# Designing a minibinder for a Rhodococcus tautomerase-like protein

The target was a tautomerase cis-CaaD-like domain-containing protein from an unclassified Rhodococcus.

Target sequence: MPLWNIRTAKNVYTADDKKAFADSITSFYLDVVGLPKFYTSVVFHEFDPENFFLGGEPTDDFVLIEVVHVARNMDELSEKLGTTMTEDDLYSLMRESFAGIIRPFVDDRGLRWETAVVEGLFKSWMIDGMTPPPPFSDAEKTWARQNKPSPYDTASA

Starting binder: SDEELIRGSPTARELLHLIKKLTESVIFSQRLKANGDEEREELILDDDELMIVIRFIMFMAKLFMPTLPKLVKENQ

This is the structural model for those sequences.
């Protein structure tokens, strides 16, 4: 996890669009955050007009994006940066990084959009029946290199 | 100016200022590390945190350089 749930009307994105959008999201978490590639899931949900409403009206030009995060605790990093960066500064940067990923697929296409981030509980997270290794642990780095989960020694993680 | 602040979204100048502030935060943390400042050791970025912040700065900088292919084409 991250999980991106991208909700649209039908026929908003081609297969190539979906692949490109999913690749951009996955590359951000791999190349910037350092997460194992397989931690990132991108799911497109497409709806007929009777199943998707904005402001009580059917919508065909709105993209609703839910982002679920679990793998990183950003609070400690935010505190370390807080001597020169305000919380508002950091959230502005985070929002603009997501906007940079999203805009080619929404604003550049005349689509409306909304995002929200949901923080999940690391302690309840499972992959293939295993508890994922702690952030930045040697086991997490091994999972990232091999791009798959594997058993690990919790005492050495 | 005031015109740049009307829309509720950051302008390119405002984003560059935020990236500069973030870069200065990294420099400040590394100066604390280099000076061995024990009173503020909890403000020192570890190697993993530092790498993420550097990669994030590079990612954000790349978002502002859409003309790079044009520069390559015109000159080089």
């Amino acid at each position: 996890m991250p999980l991106w749930n991208i909700r649209t009307a039908k026929n908003v994105y081609t297969a190539d669009d979906k692949k490109a959008f999913a690749d951009s999201i996955t590359s951000f978490y791999l190349d910037v955050v350092g997460l194992p590639k397989f931690y990132t899931s991108v799911v497109f949900h497409e709806f007929d007009p009777e199943n998707f409403f904005l402001g009580g009206e059917p919508t065909d030009d709105f993209v609703l994006i839910e982002v679920v995060h679990v793998a990183r605790n950003m609070d400690e990093l935010s505190e370390k940066l807080g001597t020169t960066m305000t919380e508002d500064d950091l959230y502005s940067l985070m929002r603009e990084s997501f906007a940079g990923i999203i805009r080619p697929f929404v604003d550049d296409r005349g689509l409306r959009w909304e995002t929200a981030v949901v923080e999940g509980l690391f302690k309840s997270w499972m992959i293939d029946g295993m508890t994922p290794p702690p952030p930045f642990s040697d086991a997490e780095k091994t999972w990232a290199r091999q791009n798959k989960p594997s058993p690990y020694d919790t005492a050495s993680a | 100016s005031d015109e740049e602040l009307i829309r509720g979204s950051p302008t390119a100048r405002e984003l560059l200022h935020l990236i500069k502030k973030l870069t200065e935060s990294v420099i400040f943390s590394q100066r604390l590390k280099a000076n061995g400042d024990e009173e503020r050791e909890e403000l020192i970025l570890d190697d993993d945190e530092l790498m993420i912040v550097i990669r994030f700065i590079m990612f954000m900088a790349k978002l502002f350089m859409p003309t790079l292919p044009k520069l390559v084409k015109e000159n080089q």

All structures and binding effects described here were predicted by computation, and none was measured.

## 1. I19L, L22V and L45F

With I19L, L22V and L45F introduced, predicted affinity fell sharply below that of the starting binder, which remained the template (the best design so far). Binder L22, in helix 2, had nestled against target L81, M85 and L93, loop residue L45 had met target K80 and L81, and I19 had only grazed target L93. Reshaping two neighbours of L81 may have spoiled the hydrophobic fit, but no reliable complex emerged to check.

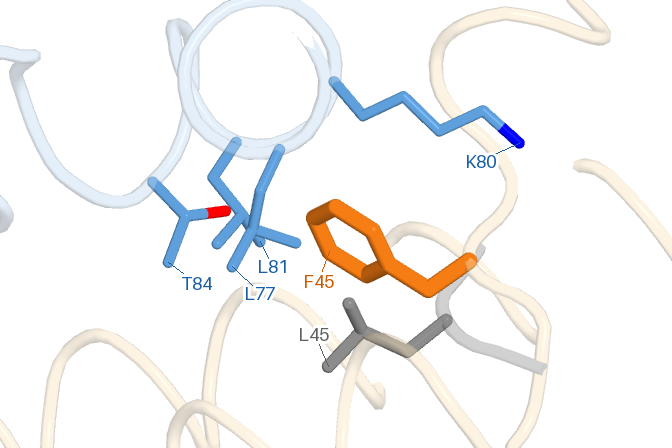
L45F near target L77, K80, L81 and T84, with the old side chain gray, the new one orange and target residues blue. Throughout, dashed lines are the polar contacts of just the one model drawn; only those that persist from model to model count as bonds in the text.

## 2. P10N, I19V, L43S and R55M

Predicted binding by the P10N, I19V, L43S and R55M candidate trailed far behind the template's. Binder P10, L43 and R55 had rested against target E96, T83 and V32, respectively. The mutations were scattered across the interface and the candidate could not be placed with confidence, so the cause stayed unclear.

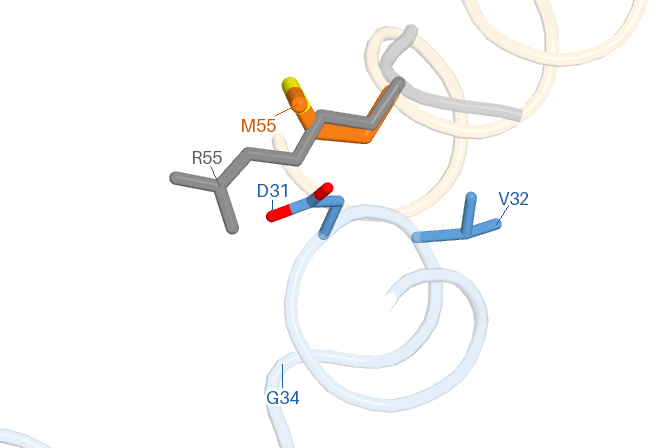
R55M beside target D31, V32 and G34.

## 3. L18K, L43Q and F56L

The affinity prediction for L18K, L43Q and F56L was a steep decline from the template. Binder L18 had touched target D89 and L93, while F56, in helix 3, had lain against target V32, L93 and S97. The new contacts were unresolved, but adding a charge and removing a ring beside L93 plausibly disrupted a greasy patch.

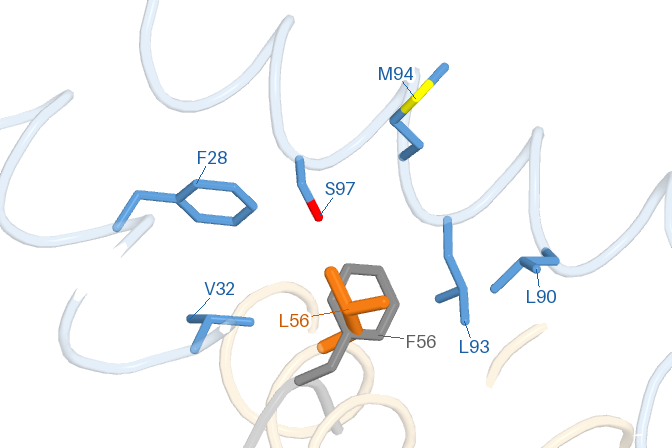
F56L among target F28, V32, L93 and S97.

## 4. L22V, D48Y and F56W

As I read the prediction, L22V, D48Y and F56W were a heavy loss for binding, with no dependable bound structure. Binder D48, in helix 3, had contacted target F136 and formed a salt bridge with target K141, which neutral tyrosine could not reproduce. The other mutations resized two side chains bordering target L93 and may also have hurt.

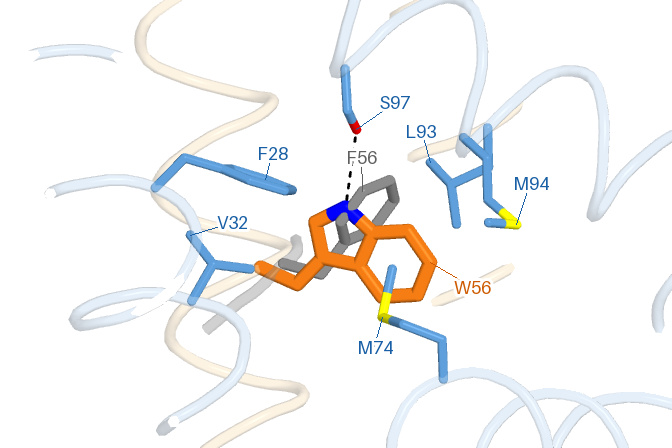
F56W among target F28, V32, M74, L93 and S97.

## 5. L43E, I44E, L45D and F59L

L43E, I44E, L45D and F59L made modelled binding much weaker. The binder's loop had run along target K80, L81 and T83, and its F59 had reached target F28, V32, S97 and I101. Acids might seem suited to K80, but three in a row stripped the loop of hydrophobic surface and would be costly to bury. Without a trustworthy complex, that explanation remained a guess.

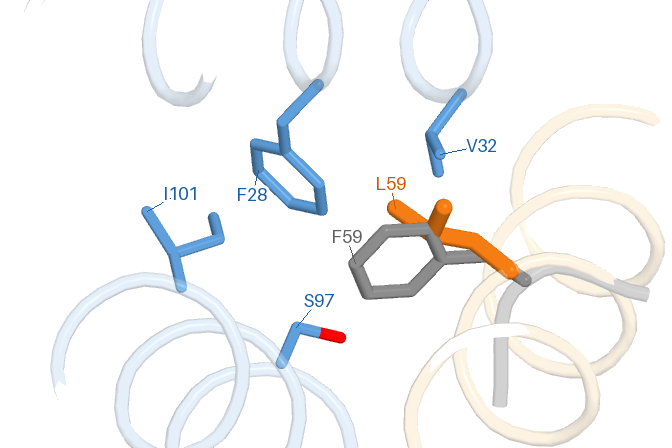
F59L with target F28, V32, S97 and I101.

## 6. L22F, D48S and E49Q

Once L22F, D48S and E49Q went in, computed affinity dropped steeply, and the binder's position became uncertain. Binder E49 had sat near the like-charged target E76, but it had also formed a salt bridge with target K80. Neutralizing both D48 and E49 gave up two salt bridges, perhaps outweighing any relief from repulsion. The bulkier F22 was another suspect.

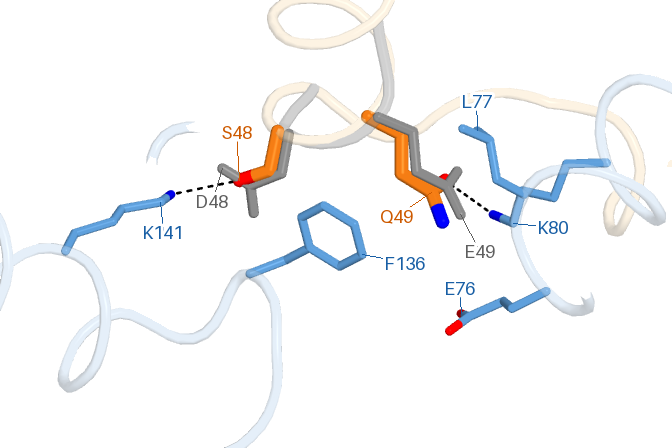
E49Q and D48S near target E76, K80, F136 and K141.

## 7. I44V, L45R and F56W

The I44V, L45R and F56W candidate lagged far behind the template in predicted binding. Binder I44 had hydrogen-bonded to target K80 through its backbone, which valine could in principle still do. Likelier problems were an arginine beside that positive lysine or an oversized ring against target V32 and L93, though the model was too uncertain to show either.

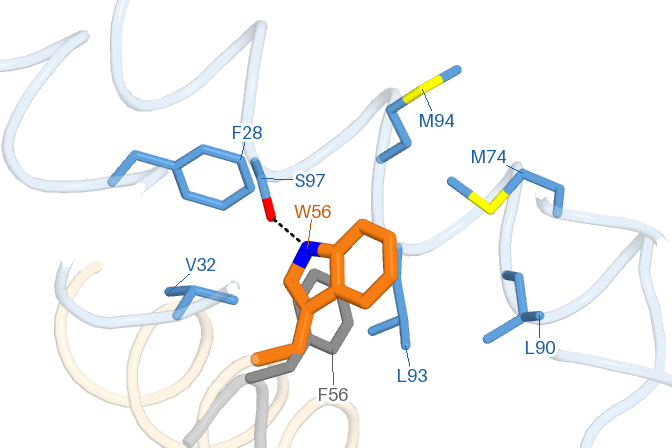
F56W surrounded by target F28, V32, L90, L93 and M94.

## 8. L22W, S25W and L45F

For L22W, S25W and L45F, the computed verdict was a large decline in affinity. The binder's small S25, in helix 2, had hydrogen-bonded to target T84. Tryptophan removed its hydroxyl, and three large aromatics probably crowded the surface around target L81, T84 and M85. No convincing bound arrangement was found.

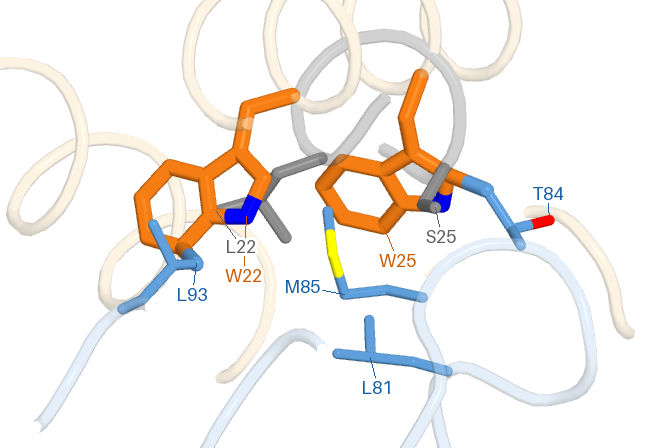
L22W and S25W against target L81, T84, M85 and L93.

## 9. L43I, F56I and F59Q

To my eye, L43I, F56I and F59Q were a loss for predicted binding. Binder I43 still touched target T83. I56 kept target V32 and L93 but lost S97, while Q59 kept target F28 and V32 but lost S97 and I101. The phenylalanine rings apparently covered surface that their replacements could not.

Elsewhere, binder E14 and H17 gained hydrogen bonds to target S92 and D89, while binder P10 and L22 let go of target E96 and L81.

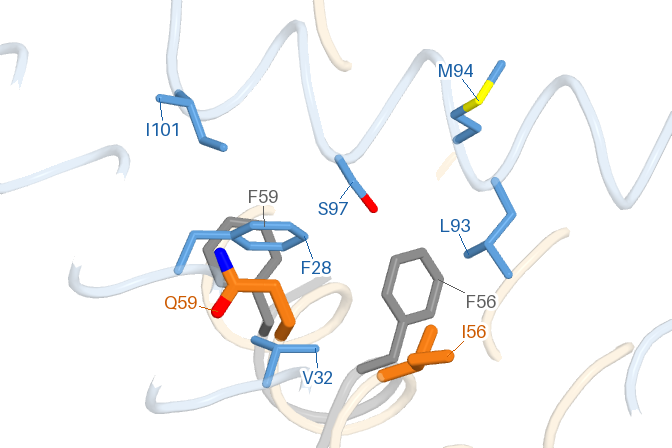
F56I and F59Q with target F28, V32, L93, S97 and I101.

## 10. K20E, L43K and I44R

K20E, L43K and I44R left predicted binding far weaker. Binder position 20 made no lasting contact before or after. In the loop, the contact with target T83 and the backbone hydrogen bond to target K80 disappeared, leaving K43 and R44 just brushing K80. Repulsion among positive charges may have displaced the loop. Binder E49 no longer sat near target E76, but any benefit was evidently too small.

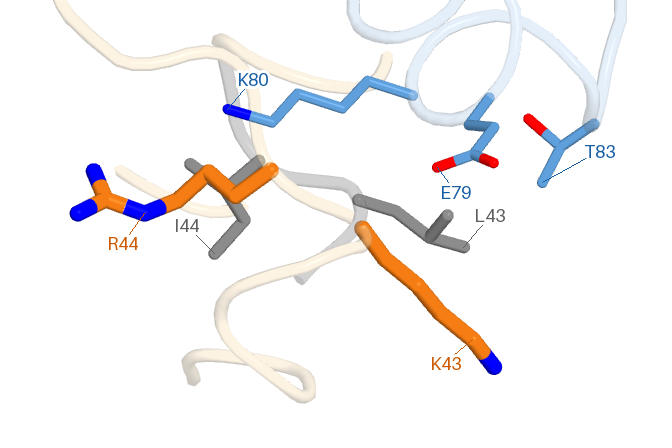
L43K and I44R beside target E79, K80 and T83.

## 11. L43M, L45N and R55Y

With L43M, L45N and R55Y in place, expected affinity plunged, and no credible complex formed. Polar asparagine was probably a poor substitute for binder L45 against target L81 and the hydrocarbon stem of K80. The mutations facing target T83 and V32 could equally have contributed.

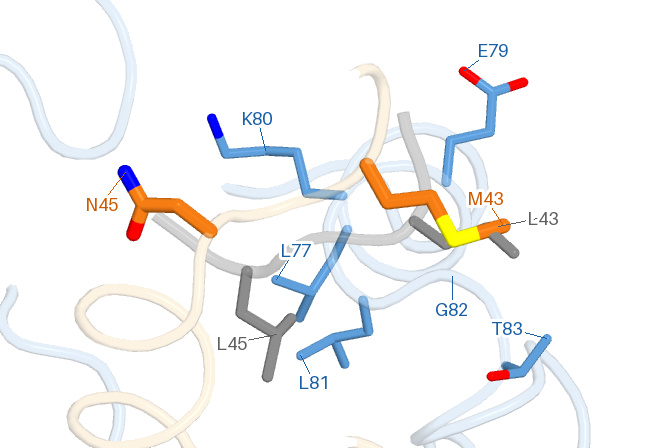
L45N and L43M along target L77, K80, L81 and T83.

## 12. E14M, L15Q and L63N

Predicted binding by the E14M, L15Q and L63N candidate surpassed the template's, making it the new template. In helix 2, binder E14 had lacked a stable partner, whereas M14 lay against target S92 and E96. Binder L15 and L63 had leaned on target E96 and G100, and their polar replacements only skimmed that surface.

Binder H17 gained a hydrogen bond to target D89, and L18 spread onto target S92 and E96. Binder K21 lost its salt bridge to target D89, and P10 and L22 lost target E96 and L81. Replacing an acid near E96 with a flexible nonpolar chain may have helped, but no mutation was tested alone.

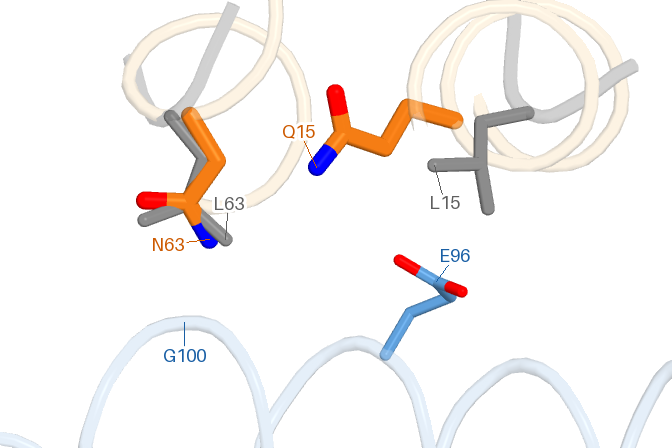
L63N and L15Q near target E96 and G100.

## 13. K21Y, I52L and F59Y

The affinity forecast for K21Y, I52L and F59Y was a decline from the new template. Binder Y21 stayed against target M85 but lacked lysine's hydrogen bond to the target T84 backbone, and binder L18 slipped off target D89. Meanwhile, L52 added target V33 to its F136 contact, and Y59 hydrogen-bonded to the target S97 backbone. That bond may not have repaid the cost of pulling a hydroxyl out of water.

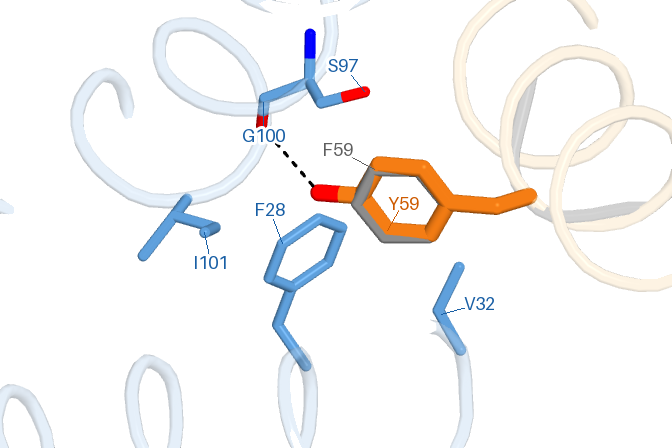
F59Y among target F28, V32, S97 and I101.

## 14. L18F, K21P, D48N and F56H

I took L18F, K21P, D48N and F56H as a major loss for computed binding. Proline could not supply K21's hydrogen bond to target T84 and probably distorted helix 2, where binder L18 had covered target D89, S92, L93 and E96. Histidine also brought polarity to a position facing target F28, V32 and L93. The resulting geometry was too doubtful to apportion blame.

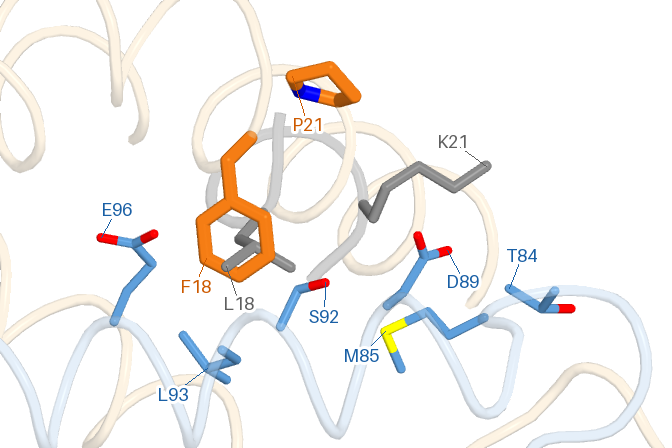
L18F and K21P near target T84, M85, D89 and L93.

## 15. Q15Y, L45I and R55V

Q15Y, L45I and R55V weakened predicted binding greatly, leaving no well-defined complex. Binder Q15 had lightly touched target E96, while L45 and R55 had met target K80 and V32. Valine is short and less comfortable in helices than arginine, so it may have cost both reach and stability.

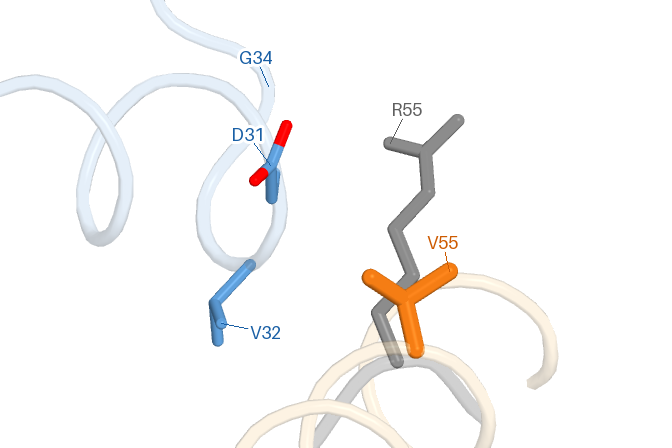
R55V next to target D31, V32 and G34.

## 16. K21L, S25T and I52L

With K21L, S25T and I52L introduced, predicted affinity held roughly steady, and the template was kept. Binder L21 lost the bond to target T84 but contacted target M85 and D89. T25 preserved serine's hydrogen bond to target T84 and also reached L81, while L52 traded target F136 for V33. Binder L18 and F28 lost target D89 and T84, respectively, so gains and losses may have cancelled.

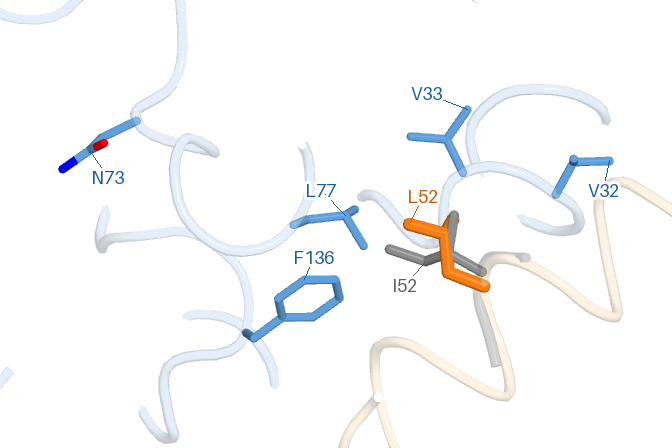
I52L among target V32, V33, L77 and F136.

## 17. E42D, M60I, L68F and P69E

The E42D, M60I, L68F and P69E candidate far outstripped the template in predicted binding and replaced it. In helix 3, binder I60 retained methionine's contacts with target L93 and E96 but dropped S97. Loop position 42 still only grazed target K80, and positions 68 and 69 had no persistent target contact in either design.

The new bonds came from inherited residues: binder Q15 hydrogen-bonded to target E96, and N63 to its backbone, while M14 and L18 lost target E96 and D89. The helices may have settled differently around E96, but the contacts did not fully explain so large a gain or reveal which mutation caused it.

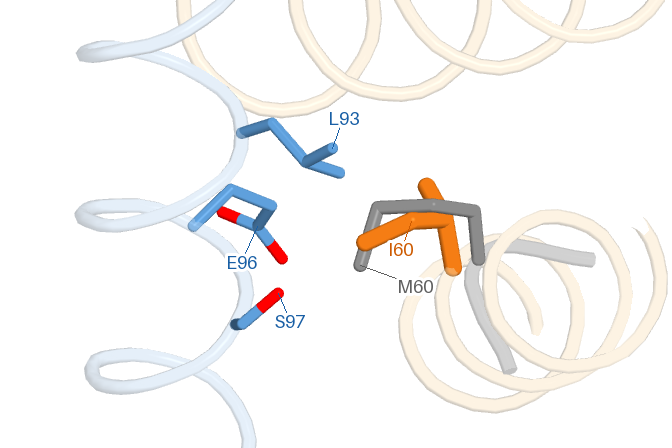
M60I with target L93, E96 and S97.

## 18. L18F, L22F and F28W

The computed result for L18F, L22F and F28W was a severe decline in affinity from the template. Binder F18 exchanged target E96 for D89, F22 exchanged target M85 for L81, and W28 lost the old ring's hold on target T83 and T84. Binder K21 regained its salt bridge to target D89, but H17 and N63 lost hydrogen bonds to target D89 and the E96 backbone, and I60 left target L93. Extra bulk along helix 2 probably shifted both helices.

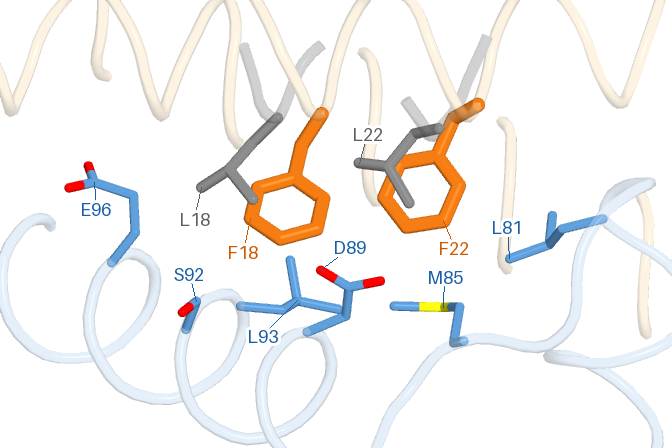
L18F and L22F against target L81, M85, D89, L93 and E96.

## What this target wants from a binder

Candidate 17 was the best design overall, with much stronger predicted binding than the start and a confidently modelled interface. It carried E14M, L15Q and L63N, followed by E42D, M60I, L68F and P69E.

Final binder: SDEELIRGSPTARMQLHLIKKLTESVIFSQRLKANGDEEREDLILDDDELMIVIRFIMFIAKNFMPTFEKLVKENQ

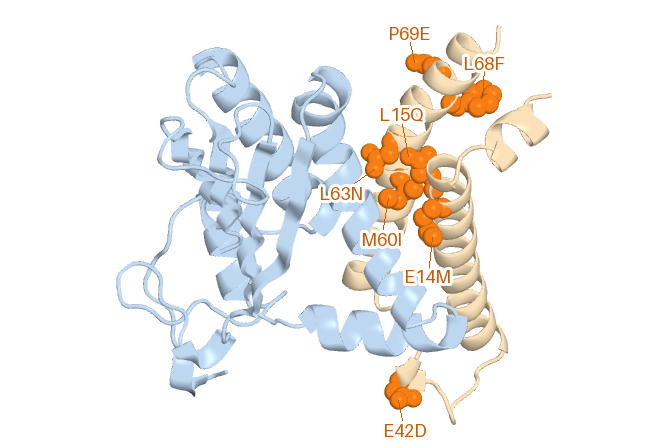
The final complex, with the target pale blue, the binder pale orange and side chains that differ from the start as orange spheres.

Because mutations always came in groups, these preferences are inferences. The predictions favored a hydrophobic centre of the original size: binder L18 and L22 around target L93, and F56 and F59 against target F28 and V32. Around target S92 and E96, they favored nonpolar M14 and I60 alongside the neutral hydrogen-bonding side chains Q15 and N63, with H17 bonding to target D89.

At the edges, they favored keeping a small hydroxyl side chain at binder position 25 for target T84, a hydrophobic loop at 43 to 45, acids at 48 and 49 for target K141 and K80, and R55 for the backbone of target D31 and V32. Binder positions 21 and 52 appeared to tolerate leucine.

The predictions argued against larger aromatics along helix 2, proline within it, charges at loop positions 43 to 45 and removal of the two salt-bridging acids. Every candidate that replaced binder L18, L22, L45, F56 or F59 was predicted to bind more weakly than its template.